Side-chain swaps in a nanobody against an MPN domain protein

The target was an MPN domain-containing protein from Chloroflexota, possibly a single domain of it: MNQPPVSISREILEKIYRLARLGFPNEICGWLRGDSEKKIINEIRPAENVYNSNNHPVTLDRTSETAYVISSKDVLHMNAQMEEINPPLVIYHSHPNGKAYFSETDKVVATDPWNEGPSYPVQQLVVGIDSKIVQESRLYSWDDKEKEFIEVRYYEGGDF

The starting nanobody, numbered sequentially along its chain, was: QVQLVESGGGMVQPGGSLRLSCAASGFTFDNYDDSWVRRAPGKGPEWVSTIEGSSGKPSYADSVKGRFTISRDNAKNTLYLQMNSLKPEDTALYYCARVFYVGGFLFTVHWGQGTQVTVSS

Predicted structure:
């Protein structure tokens, strides 16, 4: 059973798009907080992307511009917020190739055994940005039956 | 499954010292970072310090720099926090935490149950 998509306003999306432009060609990341009952996003929390292929074996051949790893300080901050009244509901990151689909790297994570997984599933927003514009973004939710993230929302990009 | 158990808390006068320990057990991944986080009464969690698993590089919150030292004994799978020049504002429940990076964008977080540090005259 998948979760219904959280509501992300165009205003919030465009703030994320501006962040993706500022970080391009590096991947940016962070999380979105909101009302868990109404499933409405109301706060953006940018995070530090600390990707280094030499230090993190999960993405061995990429630089910050083609992969992301949220700093452990930010991970702990996000995790602690999960018990708050405005918890994290979405993790976002950008792809500098313009495509908002889950990459094979993204899917490898979804197929690993989750012995010690996160306390609850958050949705994933992927922003596709290239040298010219933000092409698109897509929201993904974990489907327990299919054991994979599935697309639950598509968003148009823009001139960012 | 990783288990984390803190010890070494207690009551101490201002200016005193304590050494916290965090014993880790269970499955381990190679790619993890260890941290101390504290929660003072009526306050939200405050990041104190991290030691990177791969490099051993420590980092500290400004409020504890020069007074606290994080370290790890990999042979004993034990994380330490040496706390010197303690102040009443250091009073808090101290947690150790381990972050494993699983795949590209996913991670797992493990917390201990916490050990109380009380600094008062």
């Amino acid at each position: 059973m998948n979760q219904p998509p959280v509501s992300i306003s165009r205003e919030i999306l465009e703030k994320i798009y501006r962040l993706a432009r500022l970080g391009f060609p590096n991947e940016i990341c962070g999380w979105l907080r909101g009302d868990s009952e109404k499933k409405i996003i109301n706060e953006i929390r940018p995070a530090e992307n600390v990707y280094n292929s030499n230090n993190h074996p999960v993405t061995l051949d990429r630089t910050s511009e083609t992969a992301y790893v949220i700093s452990s300080k930010d991970v702990l901050h996000m995790n602690a917020q999960m018990e708050e009244i405005n918890p994290p509901l979405v993790i976002y990151h950008s792809h500098p190739n313009g495509k908002a689909y889950f990459s094979e790297t993204d899917k490898v994570v979804a197929t690993d055994p989750w012995n010690e997984g996160p306390s609850y599933p958050v949705q994933q927003l992927v922003v596709g940005i290239d040298s010219k514009i933000v092409q698109e973004s897509r929201l993904y939710s974990w489907d327990d039956k299919e054991k994979e993230f599935i697309e639950v929302r598509y968003y148009e990009g823009g001139d960012f | 499954q990783v288990q984390l158990v803190e010890s070494g808390g207690g009551m101490v006068q201002p200016g005193g010292s304590l050494r916290l320990s965090c014993a880790a057990s269970g499955f381990t991944f190679d790619n993890y970072d260890d941290s101390w986080v504290r929660r003072a009464p009526g306050k939200g969690p405050e990041w104190v310090s991290t030691i990177e698993g791969s490099s051993g590089k420590p980092s500290y919150a400004d409020s504890v720099k020069g007074r606290f030292t994080i370290s790890r004994d990999n042979a004993k799978n034990t994380l330490y926090l040496q706390m010197n020049s303690l102040k009443p504002e250091d009073t808090a429940l101290y947690y150790c935490a381990r972050v494993f990076y699983v795949g590209g964008f996913l991670f797992t977080v493990h917390w201990g149950q916490g050990t109380q540090v009380t600094v008062s005259s």

All structures and binding effects here were computed, and would need experiments to confirm them.

The first mutant combined S35->R in CDR1 with G104->D and T108->D in CDR3. The old residues only grazed the target, near L76, Y68 and E116 respectively. It ranked far lower than the start and had no reliable pose. An acid beside target E116 may have been unfavorable, but no swap was isolated.

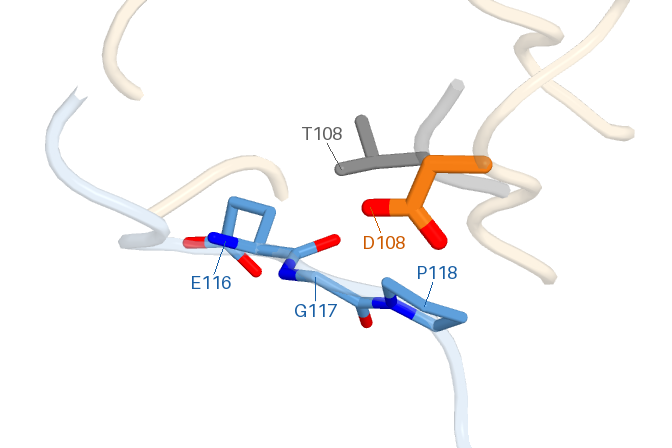
T108->D laid onto the earlier pose near target E116, G117 and P118, with the old side chain gray, the new one orange and target residues blue. Dashes in these pictures mark polar contacts in a single prediction; a bond that most other predictions lack is treated as absent in the text.

N31->W replaced a CDR1 residue lying against target P57. It was predicted to be harmless but no better, and was not kept. The indole reached target H56 as well, and contacts formed elsewhere, so extra contact alone did not seem to suffice.

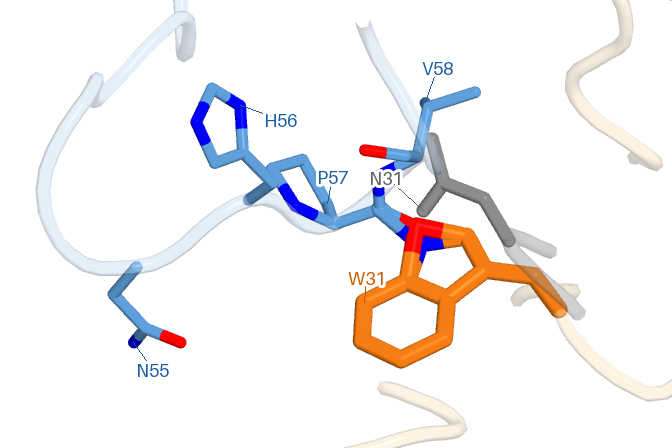
N31->W beside target N55, H56, P57 and V58.

Y101->L, G104->A and V109->A all fell in CDR3. Nanobody Y101 had touched target H56, V69 and S72 and hydrogen-bonded to the backbone of I70 and S72; the glycine skimmed target Y68, and the valine met target N79. The mutant came out far behind in the prediction, without a dependable placement. Losing the tyrosine's ring and hydroxyl was one plausible cause.

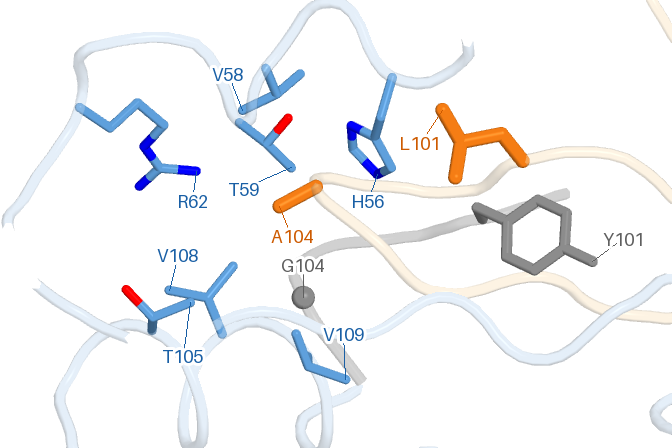
Y101->L and G104->A near target H56, V58, R62 and V108.

L106->G removed a CDR3 side chain resting on target V109. The swap was predicted to be very harmful, and no clear binding mode remained. Glycine may have loosened the loop as well as giving up that contact.

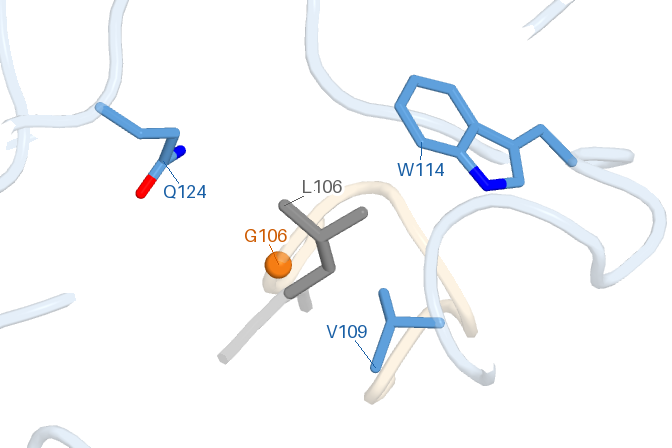
L106->G laid onto the earlier pose, near target V109, W114 and Q124.

Another CDR3 mutant joined L106->G to V99->T and F105->L. Nanobody V99 had sat against target S72, V75 and L76, and F105 against target Y68, F102, D106 and F149. It ranked far lower and could not be placed reliably. Since the glycine alone had done likewise, this said little about the other two swaps.

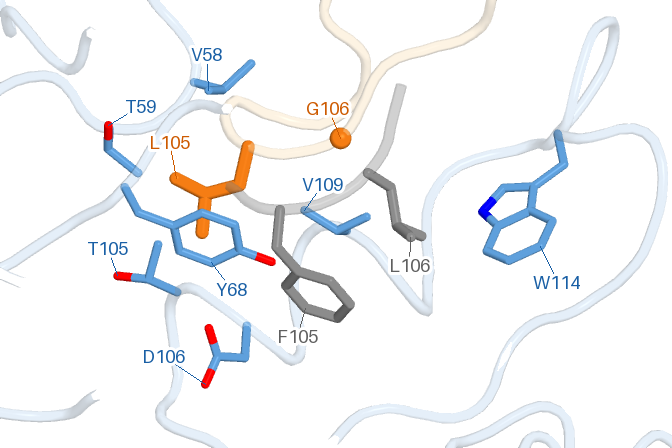
F105->L and L106->G laid onto the earlier pose, near target Y68, D106 and V109.

L106->R put a long, charged side chain where leucine had met target V109. The mutant ranked level with the start and was set aside. In a shifted pose, arginine hydrogen-bonded to the backbone of target V108 and leaned on P113. The position apparently needed a side chain, though not necessarily a hydrophobic one.

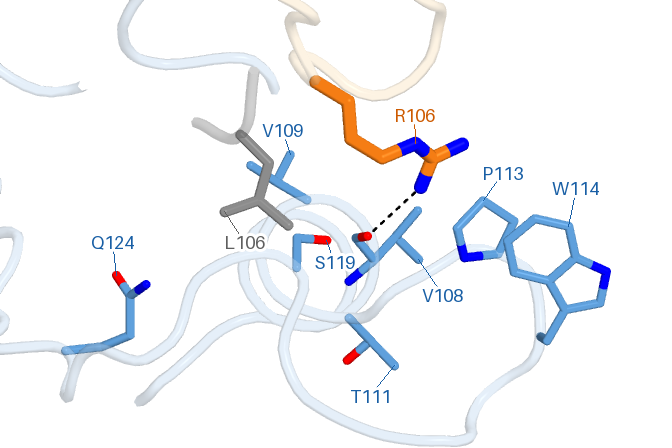
L106->R among target V108, V109, T111 and P113.

Y101->W enlarged the ring lying against target H56, V69 and S72. It was predicted to be harmless, with no gain, and tyrosine stayed. Tryptophan lost target S72 but kept H56, V69 and the backbone bond to I70, suggesting that another aromatic hydrogen-bond donor could do much the same job.

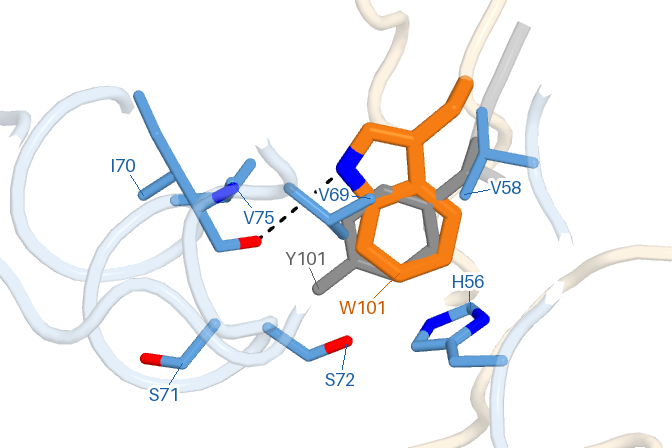
Y101->W beside target H56, V69, I70 and S72.

V109->N changed only the nanobody valine touching target N79. It ranked lower, and its pose was uncertain. A polar amide probably suited this partly hydrophobic helix face less well than valine.

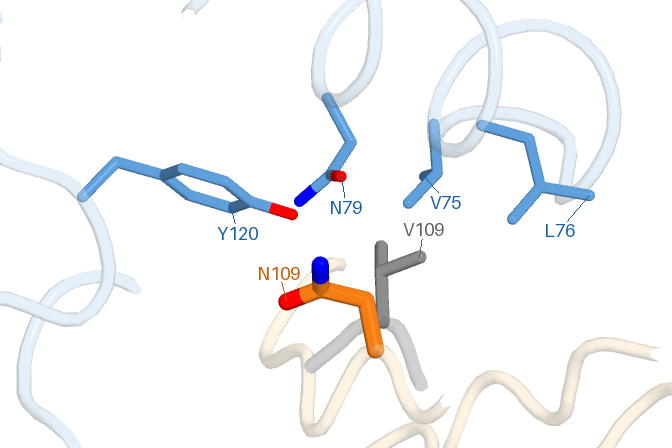
Nanobody V109->N near target V75, L76, N79 and Y120.

V102->L, G103->H and V109->Y came next, all in CDR3. Nanobody V102 had brushed target V109 and D112, G103 had no lasting contact, and nanobody V109 met target N79. The modelled interface deteriorated sharply, leaving no trustworthy pose. Three larger side chains may have crowded the loop.

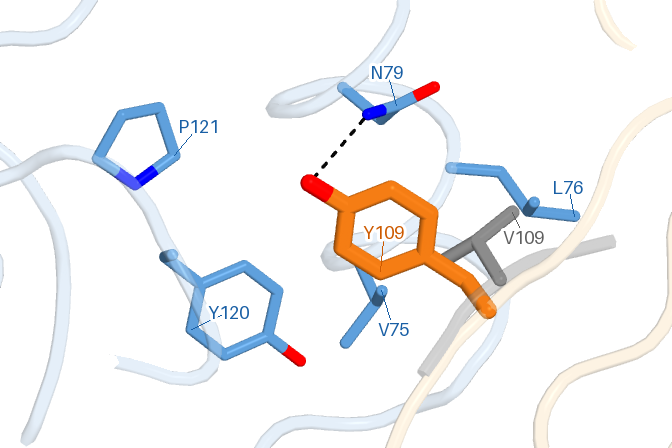
Nanobody V109->Y near target L76, N79, Y120 and P121.

E52->Y in CDR2 was combined with V102->Y and L106->Q. The glutamate had no steady partner, the valine was marginal, and the leucine lay on target V109. This mutant came out ahead in the prediction and became the best design so far. Y52 now met target N55, Y102 met target P113, and Q106 kept the leucine's contact, while nanobody S54 bonded to the backbone of target H56. The tyrosines plausibly extended the interface onto two target loops, though the gain belonged to the three swaps together.

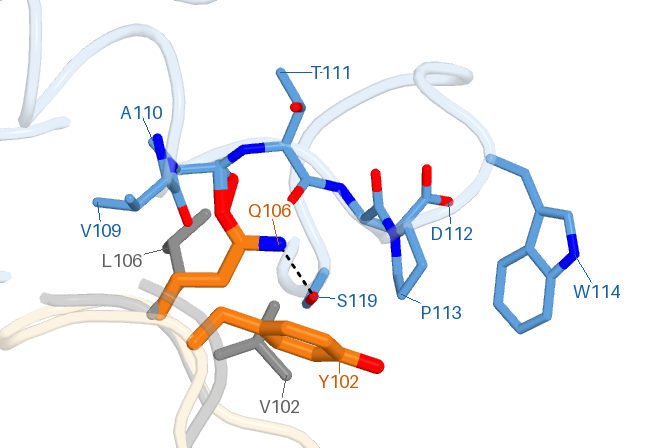
L106->Q and V102->Y near target V109, D112 and P113.

On that background, G104->T replaced a CDR3 glycine in glancing contact with target Y68. The mutant was predicted to bind more tightly, and the swap was carried forward. Threonine settled against target T66, and its branched side chain may also have steadied the loop.

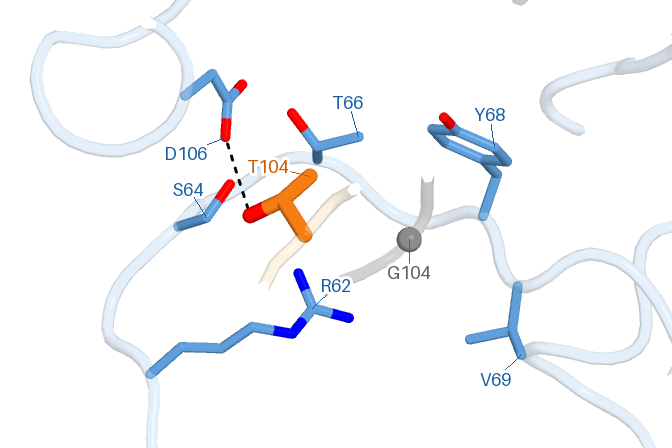
G104->T near target R62, T66 and Y68.

G103->N changed the neighboring glycine, which had no persistent target contact. It was predicted to be very harmful and was dropped. Asparagine found no partner either, but nearby contacts rearranged: nanobody Y102 left target D112, F105 traded target F102 for V109, and H110 left target W114. The effect probably ran through the loop's conformation.

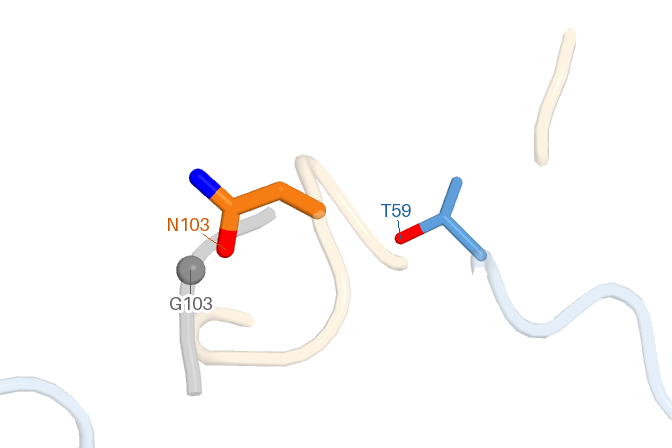
G103->N near target T59, with the old nanobody laid onto the new pose.

Y102->V reverted a tyrosine that by then lay on target D112 and hydrogen-bonded to S119. It ranked lower, so the tyrosine stayed. Valine only grazed target P113, and nanobody H110 lost target W114. In this pose, the tyrosine's reach and hydroxyl seemed to matter.

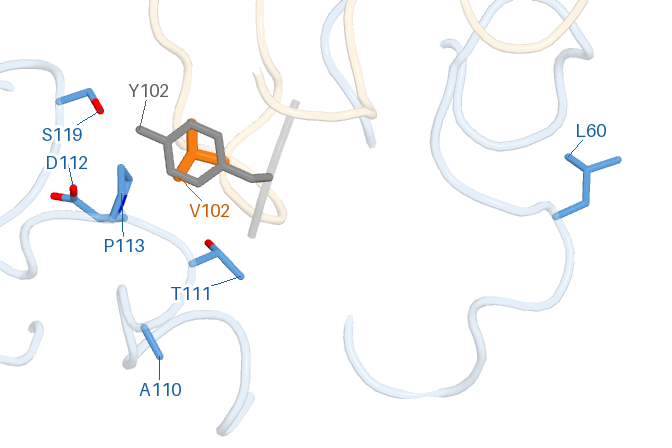
Y102->V near target D112, P113 and S119.

F29->Y in CDR1 came with F100->D and G103->N in CDR3. Only F29 had steadily touched the target, at P113 and W114. The modelled interface improved, making this the best design so far. Nanobody Y29 and D100 made no steady contact, and N103 just brushed target V58 and D61. The pose shifted, however: framework R39 gained a salt bridge to target E84 and a hydrogen bond to the A80 backbone, while nanobody Y101 lost target V69. The swapped residues' own contacts did not explain the gain, or why G103->N was now tolerated.

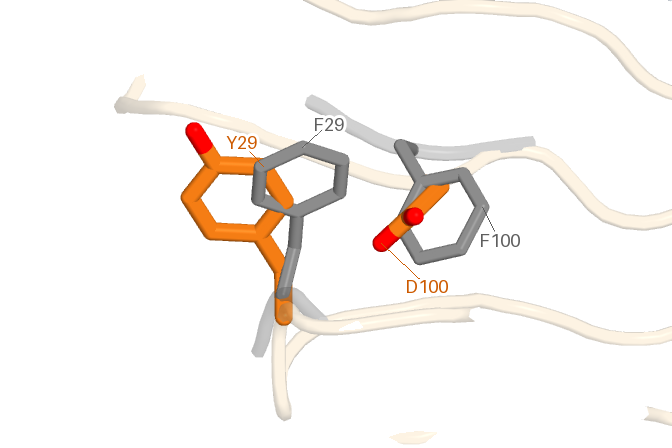
F29->Y and F100->D, with the old nanobody laid onto the new pose and no target residue near enough to draw.

T50->W and Y52->L in CDR2 were then combined with Y101->M. The threonine had skimmed target S72 and K73, Y52 lay on target N55, and Y101 on target H56, P57 and V58. The mutant ranked far lower, with no convincing pose. Removing two rings from the same target loop was a possible cause, as was the bulk of tryptophan.

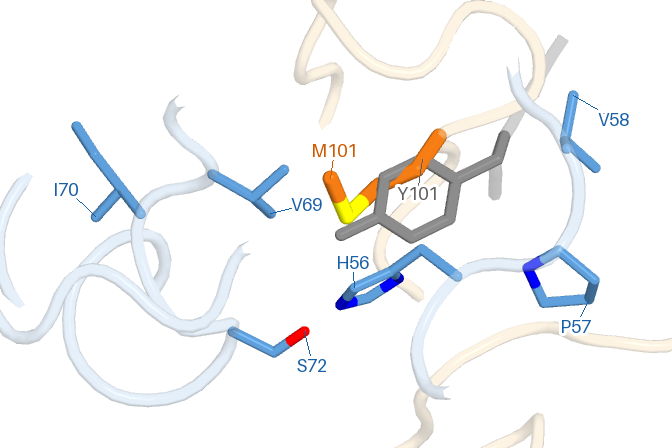
Y101->M near target H56, P57, V58 and S72.

S54->Y in CDR2 accompanied A97->L and F107->H in CDR3. The serine had bonded to the backbone of target N54 and N55 and touched P57, while the alanine met target L76 and the phenylalanine target V75. The set was predicted to be very harmful, and no secure placement emerged. Larger residues may not have fitted at the two small positions, and histidine may have been too polar for target V75.

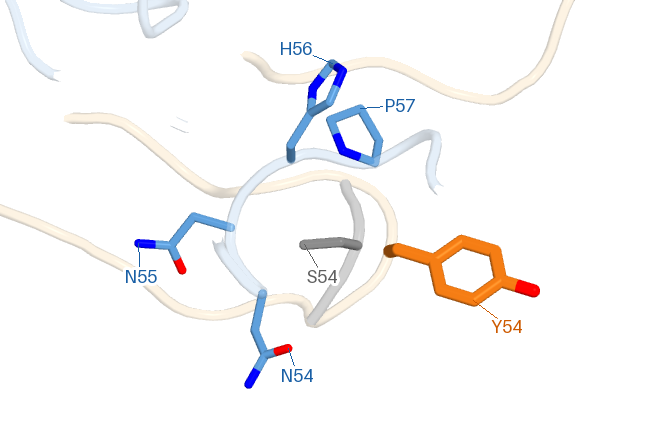
S54->Y laid onto the earlier pose, beside target N54, N55, H56 and P57.

D33->Y in CDR1 was tried with Y101->T and N103->R. The aspartate had hydrogen-bonded to target S72, the tyrosine covered target H56 to V58, and the asparagine lightly touched target V58 and D61. This mutant came out far behind in the prediction and lacked a reliable pose. Losing both the aspartate's bond and the ring at 101 could account for that.

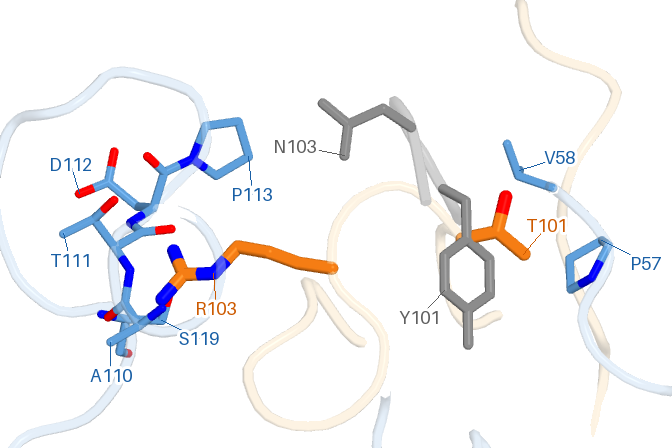
N103->R and Y101->T laid onto the earlier pose, near target P57, V58, D112 and P113.

The best design overall carried F29->Y, E52->Y, F100->D, V102->Y, G103->N, G104->T and L106->Q. It ranked far higher than the start, with a confidently predicted interface. Its sequence was: QVQLVESGGGMVQPGGSLRLSCAASGFTYDNYDDSWVRRAPGKGPEWVSTIYGSSGKPSYADSVKGRFTISRDNAKNTLYLQMNSLKPEDTALYYCARVDYYNTFQFTVHWGQGTQVTVSS

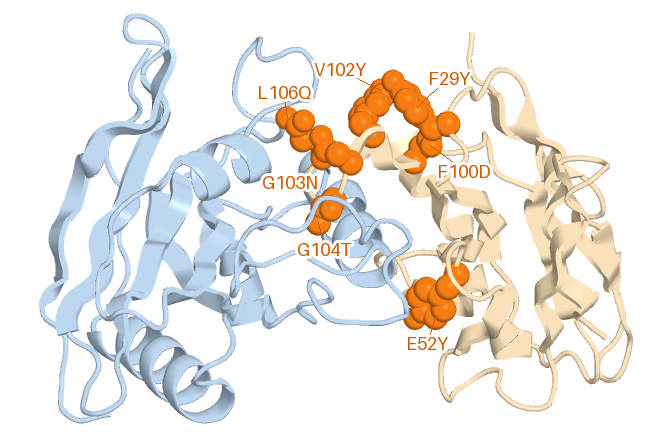
The final complex, with the target pale blue, the nanobody pale orange and side chains that differ from the start as orange spheres.

The predictions favored a binder that covered the target helix from S72 to A80 with mostly hydrophobic side chains: nanobody A97, V99, F107 and V109, backed by framework P45, W47 and W111. Polar links flanked this patch, from D33 to target S72 and from R39 to target E84. On the target loop from N54 to D61, the favored design had aromatics at nanobody positions 52 and 101 and small hydrogen-bonding residues at 54 and 104. Nanobody F105 lay among target Y51, A67, V69, T105, V108 and V109, while position 106 accepted leucine, arginine or glutamine. Tyrosine outranked valine at 102, although it was not a main contact in the final pose.

The predictions argued against glycine at nanobody position 106 and asparagine at 109. Every mutant lacking an aromatic at 101 also fell far behind, though each carried other swaps. Asparagine at 103 was disfavored alone and accepted alongside F29->Y and F100->D, so those three were supported only as a set.